The target is an ASCH domain-containing protein: MLTLPIKRKWFDMICKGQKREEYREPSEYWRVRFNKAMNEYHGCRGQVFKVFPIQIRAGYRADCPTAKLWVHCIYGKGGAREWGANPEKNYFVLQILHVEKIENWEWRD

The starting binder is a nanobody, numbered sequentially along its chain: QLQLVESGGGLVQAGGSMRLSCAASRNIDNYILGWHRQAPGKQRELVAKIGLYATKYADSVKGRFTISRDNTKNTVYLQMNSLKVEDTAVYYCAADLILRGETYWGQGTQVTVSS

Predicted complex (target, then binder):
């Protein structure tokens, strides 16, 4: 399962349901990693279904917050500035469909 | 704009249970929902909050109260178990529009716990 480090601010918003998209530069590096993650979940049909699980983490310590996301990966222009995107850039957009298995995390206001 | 209507309050004996409901006038997917309470002579305090995937409880109610939401009915609930006299208060439903800082309040429902 692909694991993405995410700043604590964005991690918190995702777990609260406030942030519904995550963004990555549309590079070959990310294309390969997302394709691998889709194929690991779907087998050879990964490119057909484009919905797959990932883990996110807020740091690198063994006890850092983690969560499992179900994401739909698309390529597109824009994104929400309030979620850390430049609306005029293209991204691999991970549309967050569901969040589960939130661990080592407390809701902070 | 967003209207919240609480129901389910009343009189209950200590140790008893009660369920509060809060109906919203529109879709609640983009809101953090919650319950607050205000006892006579005290400041309004948070009881519980619920987002899409996570909850928060005041320490005084952990293990006794459960917040839940049904987005298909635009409704949030507060199940209150093992009620104590100190839970006596007016309970208010609240909705915070995510990232805007706008808070909408219901009119409140009285909960009275008798010994």
């Amino acid at each position: 399962m692909l694991t993405l480090p995410i700043k604590r601010k964005w991690f918190d918003m995702i777990c609260k349901g406030q942030k519904r998209e995550e963004y990555r530069e549309p590079s070959e590096y990310w294309r390969v990693r997302f394709n691998k993650a889709m194929n690991e979940y779907h087998g050879c049909r990964g490119q057909v279904f484009k919905v797959f699980p990932i883990q996110i983490r807020a740091g690198y310590r063994a006890d850092c917050p983690t969560a499992k996301l179900w994401v739909h990966c698309i390529y597109g222009k824009g994104g929400a500035r309030e979620w850390g995107a430049n609306p005029e850039k293209n991204y691999f957009v991970l549309q967050i469909l569901h969040v589960e298995k939130i661990e080592n995390w407390e809701w902070r206001d | 704009q967003l209207q919240l209507v609480e129901s389910g309050g009343g009189l209950v004996q200590a140790g008893g249970s009660m369920r509060l409901s809060c109906a919203a006038s529109r879709n609640i997917d983009n809101y953090i929902l919650g319950w607050h309470r205000q006892a006579p002579g005290k400041q309004r305090e948070l009881v519980a909050k619920i987002g899409l995937y996570a909850t928060k409880y005041a320490d005084s109610v952990k293990g006794r109260f459960t917040i839940s939401r049904d987005n298909t009915k635009n409704t949030v609930y507060l199940q209150m178990n093992s009620l104590k006299v100190e839970d006596t208060a007016v309970y208010y439903c609240a909705a915070d529009l995510i990232l805007r800082g706008e808070t909408y309040w219901g009119q409140g429902t009285q909960v009275t716990v008798s010994s």

All structures and outcomes here are computed with a structural model, so they are plausible predictions that no measurement has confirmed.

In the binder's CDR2 loop, Y53 rests against target C15, G17, H98 and V99. What does the substitution Y53R do?

The variant is predicted to bind worse, and the starting sequence remains the working design. The model cannot place the variant reliably, so its contacts are unknown. A flexible, charged arginine is probably a poor replacement for a flat ring on this largely uncharged patch.

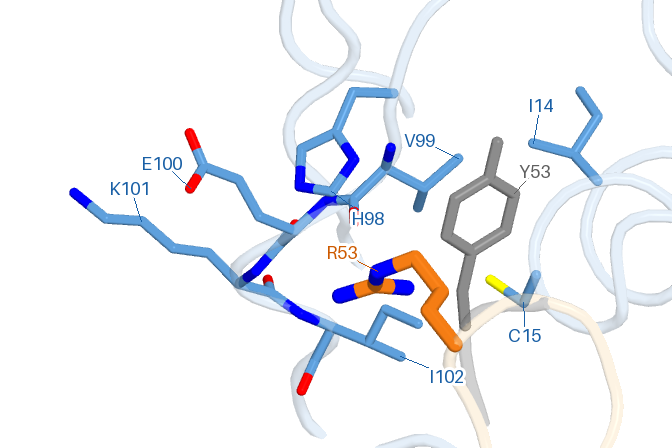
Y53R is overlaid on the earlier pose near target C15, H98 and V99, with the old side chain gray, the new one orange and target residues blue. Throughout, dashed lines are the polar contacts of just the one model drawn; the description keeps to bonds found in a majority of the models.

Binder K56 lies against target W107 and forms a salt bridge with target D109, while binder I98, in CDR3, contacts target Q18. How does K56L+I98N fare?

Predicted binding is weaker, and the pair is dropped. No dependable pose emerges. Leucine cannot keep the salt bridge, which may explain the loss, but this step does not separate the two substitutions.

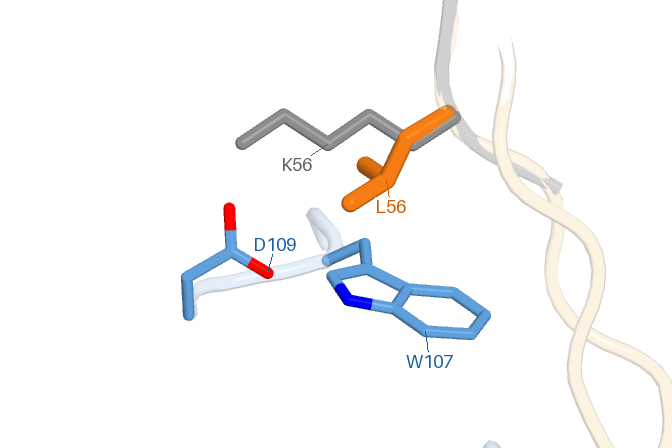
K56L is overlaid on the earlier pose beside target W107 and D109.

The methyl group of binder A54, in CDR2, sits against target W105 and W107. What follows from A54G?

The result is a predicted loss, so alanine stays. The variant's placement is uncertain, but glycine presumably gives up a small nonpolar contact with the two tryptophans and makes the loop more flexible.

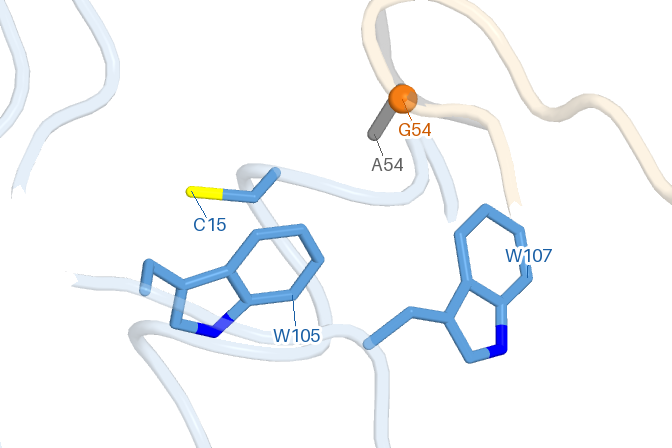
A54G is shown on the earlier pose with target C15, W105 and W107.

What if binder Y53, lying on target C15, G17, H98 and V99, undergoes Y53W?

This variant is predicted to bind better and becomes the working design. W53 keeps the contacts with target C15, H98 and V99, and exchanges target G17 for target L97. The larger ring system likely covers more nonpolar surface.

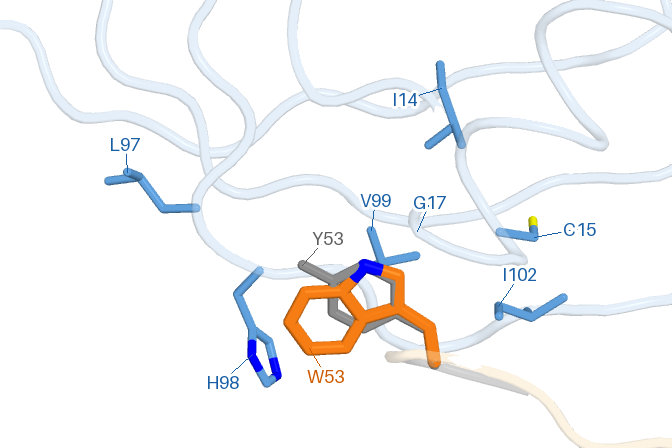
Y53W is shown among target C15, G17, L97, H98 and V99.

Binder W53 now spans target C15, L97, H98 and V99. How does W53L compare?

Predicted binding is far weaker, and tryptophan is retained. With no trustworthy pose, the reason is an inference: being hydrophobic seems insufficient here, and leucine lacks the reach and flat face of an indole ring.

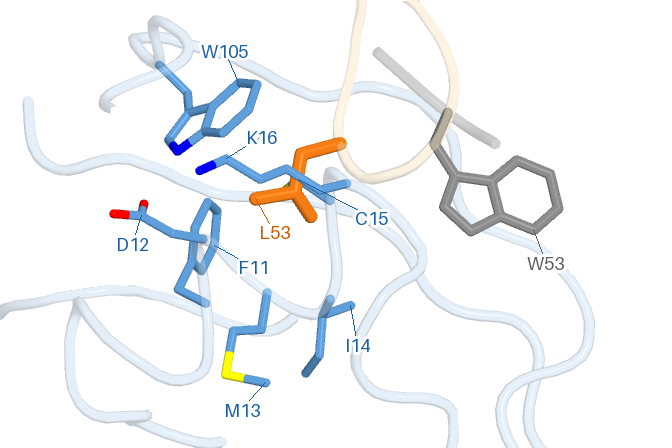
W53L is overlaid on the earlier pose near target I14, C15, K16 and W105.

Binder I32, in CDR1, sits by target Q18 and W107, while binder I50, in CDR2, only grazes that tryptophan. What is the effect of I32W+I50V?

It brings a large predicted loss, and neither substitution is kept. The model settles on no clear arrangement. Added bulk at position 32 looks more disruptive than trimming one carbon at position 50, though this step alone cannot assign the blame.

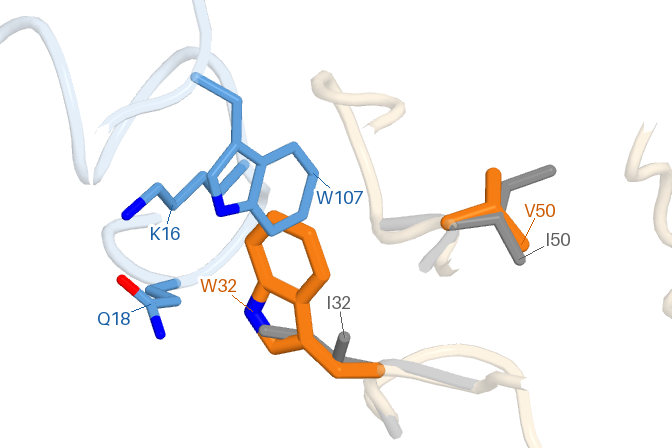
I32W+I50V is shown on the earlier pose with target K16, Q18 and W107.

Binder A54 still touches target W105 and W107. What does A54G do now that its neighbor in the binder is W53?

The variant is predicted to bind far worse, so A54 remains. Again there is no reliable pose. Glycine loses beside either aromatic neighbor, suggesting that alanine's methyl group, or its restraint on the backbone, matters in both settings.

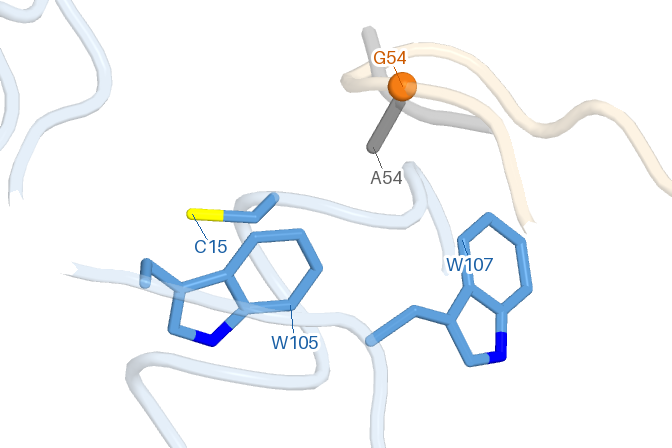
A54G is overlaid on the earlier pose beside target C15, W105 and W107.

What happens with I32W alone, replacing the binder isoleucine next to target Q18 and W107?

Predicted binding is again far weaker, and I32 stays. The new contacts cannot be read with confidence, but this substitution is enough to cause a large loss without I50V. Tryptophan is probably too big for the space.

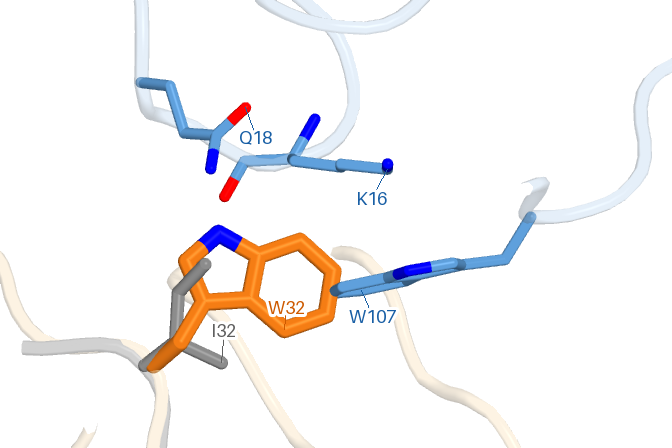
I32W is shown on the earlier pose near target K16, Q18 and W107.

Binder W53 covers target C15, L97, H98 and V99, and binder I98 leans on target Q18. Where does W53F+I98L lead?

It leads to a large predicted loss, leaving the working design unchanged. The pose is uncertain. Phenylalanine is aromatic but offers less surface than tryptophan and no polar group, which may matter, although the reshaped side chain at position 98 could also contribute.

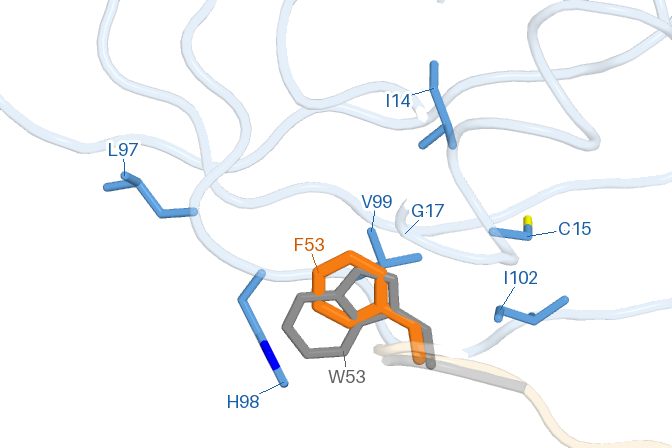
W53F is shown with target C15, G17, L97, H98 and V99.

In the binder's CDR1, D29 now only brushes target R20, while N30 forms a hydrogen bond to it. How does D29I+N30Q turn out?

Predicted binding is stronger, and both substitutions are carried forward. I29 and Q30 each make only slight contact with target R20, so the hydrogen bond is gone. Binder L99 also loses its contact with target W83. These changes do not explain the gain.

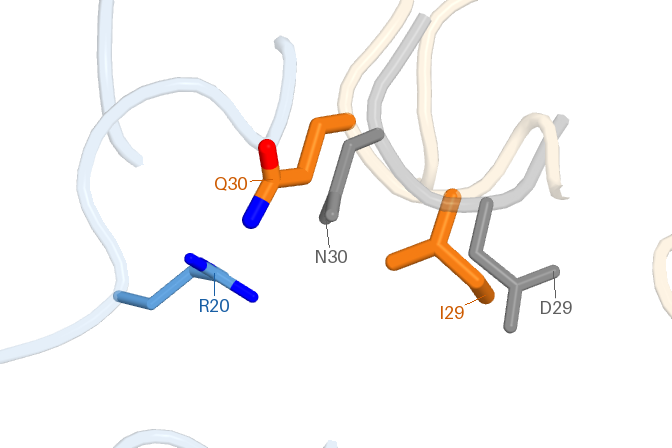
D29I+N30Q is shown beside target R20.

Binder T55, in CDR2, makes only glancing contact with target W107. What comes of T55S?

This step gives a predicted gain, and S55 joins the working design. Serine touches target W107 just as lightly, so the contacts offer no explanation. Removing threonine's branch might help the loop settle.

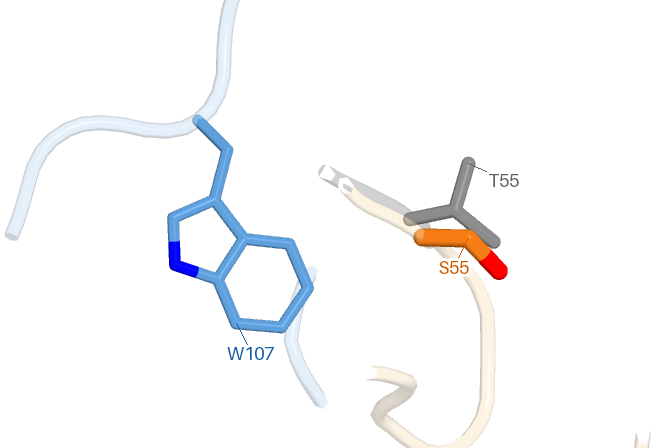
T55S is shown next to target W107.

Binder K49, in CDR2, lies along target W107 and forms a salt bridge with target D109. Binder W53 rests on target C15, L97, H98 and V99. What does K49R+W53Y do?

The pair is predicted to bind far worse and is discarded. No convincing pose is found. Tyrosine has already proved less favorable than tryptophan in the model, and arginine's bulkier tip may fit poorly despite keeping the charge, but K49R is not tested alone.

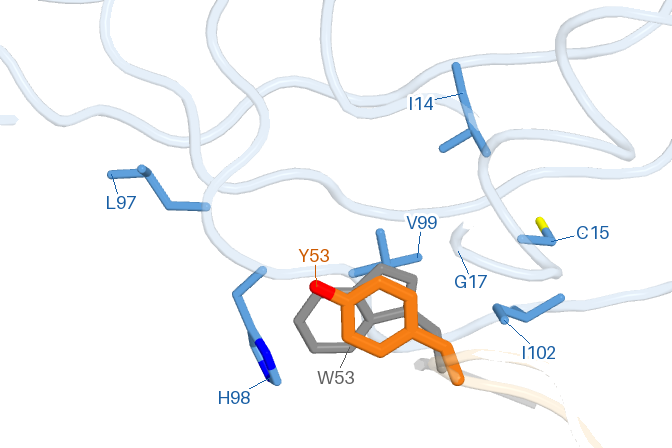
W53Y is shown among target C15, G17, L97, H98 and V99.

In CDR3, the binder's own L97 has no consistent contact with the target, and binder I98 now just skims target Q18. How does L97N+I98S fare?

It is predicted to bind better, and both substitutions enter the working design. N97 still makes no lasting contact, and S98 only skims target Q18, leaving the gain unexplained by contacts. Polar side chains may suit these positions if they face solvent.

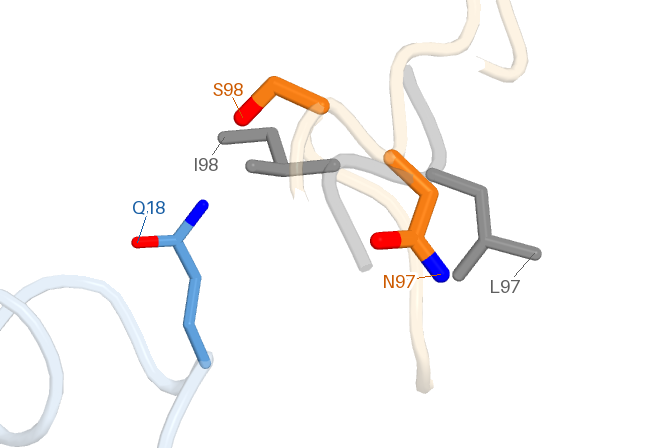
L97N+I98S in the binder is shown with target Q18.

Binder L52, in CDR2, shares a backbone-to-backbone hydrogen bond with target K16 and nestles against target G17. What is the result of L52T?

Predicted binding is weaker, so leucine stays. T52 keeps the backbone bond but loses the contact with target G17. Elsewhere, binder S98 gains a hydrogen bond to target Q18, while binder L99 comes away from target M13. The lost packing apparently outweighs the new bond.

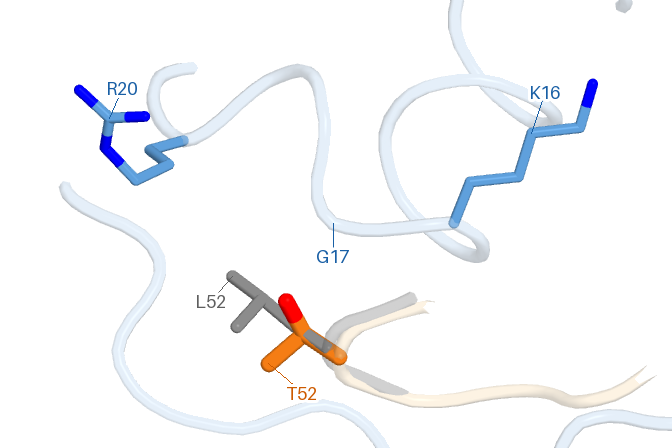
L52T is shown near target K16, G17 and R20.

Binder K49 contacts target W107 and pairs with target D109. What does K49D bring?

A large predicted loss follows, and lysine is kept. The variant cannot be placed with confidence. Aspartate probably turns the attraction to target D109 into repulsion, and it lacks the long chain that lysine lays against the tryptophan.

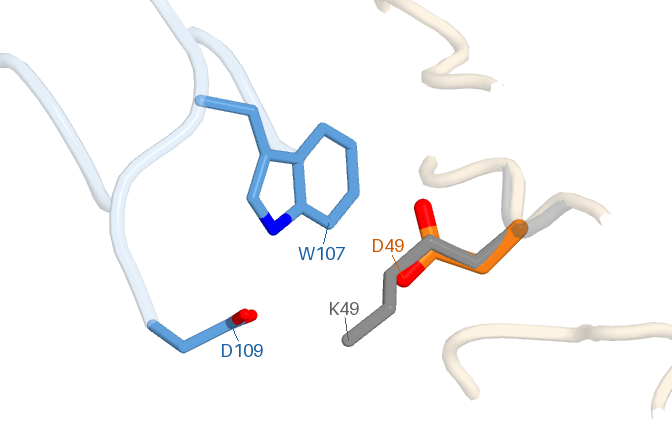
K49D is overlaid on the earlier pose beside target W107 and D109.

Binder Q30 lightly touches target R20, and binder W53 sits on target C15, L97, H98 and V99. What happens when Q30N+W53Y restores both starting residues?

The variant is predicted to bind worse, so Q30 and W53 remain. N30 regains its hydrogen bond to target R20, and Y53 contacts target G17 in place of target L97 while keeping the other three partners. The recovered bond seems not to compensate for the smaller ring.

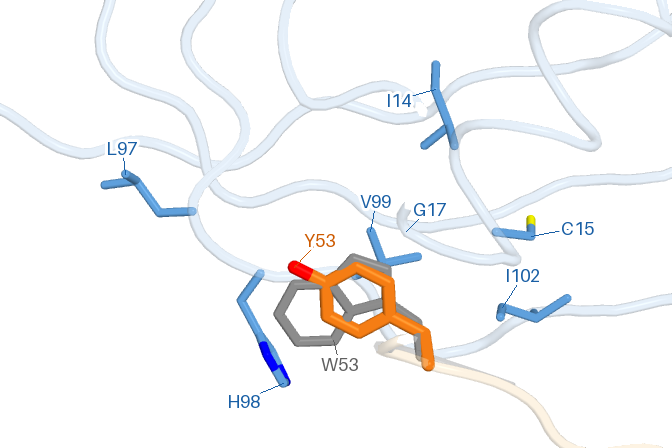
W53Y is shown with target C15, G17, L97, H98 and V99.

Binder I32 fits against target K16, Q18 and W107, while binder G51, in CDR2, just reaches target K16 and W107. How does I32L+G51S compare?

Predicted binding is far weaker, and the pair is set aside. There is no dependable pose to inspect. Both positions face the same part of the target, so leucine's different branching, serine's added side chain or both could crowd it.

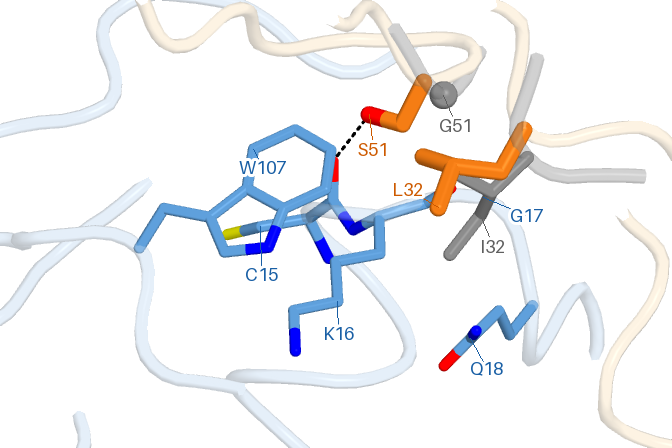
I32L+G51S is overlaid on the earlier pose near target K16, Q18 and W107.

The best design overall carries D29I+N30Q+Y53W+T55S+L97N+I98S. It is predicted to bind far better than the starting nanobody, with moderate confidence in the modelled interface.

Its sequence is: QLQLVESGGGLVQAGGSMRLSCAASRNIIQYILGWHRQAPGKQRELVAKIGLWASKYADSVKGRFTISRDNTKNTVYLQMNSLKVEDTAVYYCAADNSLRGETYWGQGTQVTVSS

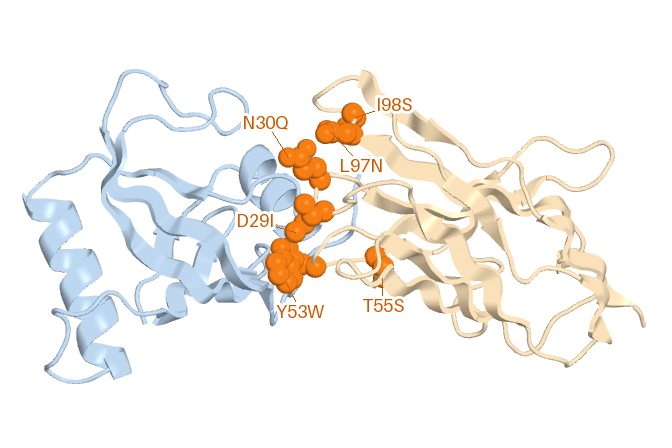
The whole final complex is shown with the target pale blue, the binder pale orange and the side chains that differ from the start as orange spheres.

The predictions favor an interface carried mainly by the binder's CDR2. Position 53 does best with a broad aromatic side chain, tryptophan, over target C15, L97, H98 and V99. Alanine suits position 54, against target W105 and W107, and leucine suits position 52, where it meets target G17 and its backbone bonds to target K16. Lysines at 49 and 56 supply both long chains against target W107 and positive charge for target D109.

Outside that loop, the predictions favor keeping binder I32 against target K16, Q18 and W107. In the final model, binder L99 also contacts target M13 and binder R100 forms a salt bridge with target E82, though neither position is varied. At the margins, the favored binder residues are I29 with Q30, S55, and N97 with S98, for reasons the contacts do not reveal.

The predictions argue against arginine or leucine at binder position 53, glycine at 54, tryptophan at 32, threonine at 52 and a negative charge at 49. Even conservative substitutions such as K49R, W53F and I32L call for caution, although their predicted losses are seen only alongside a second change.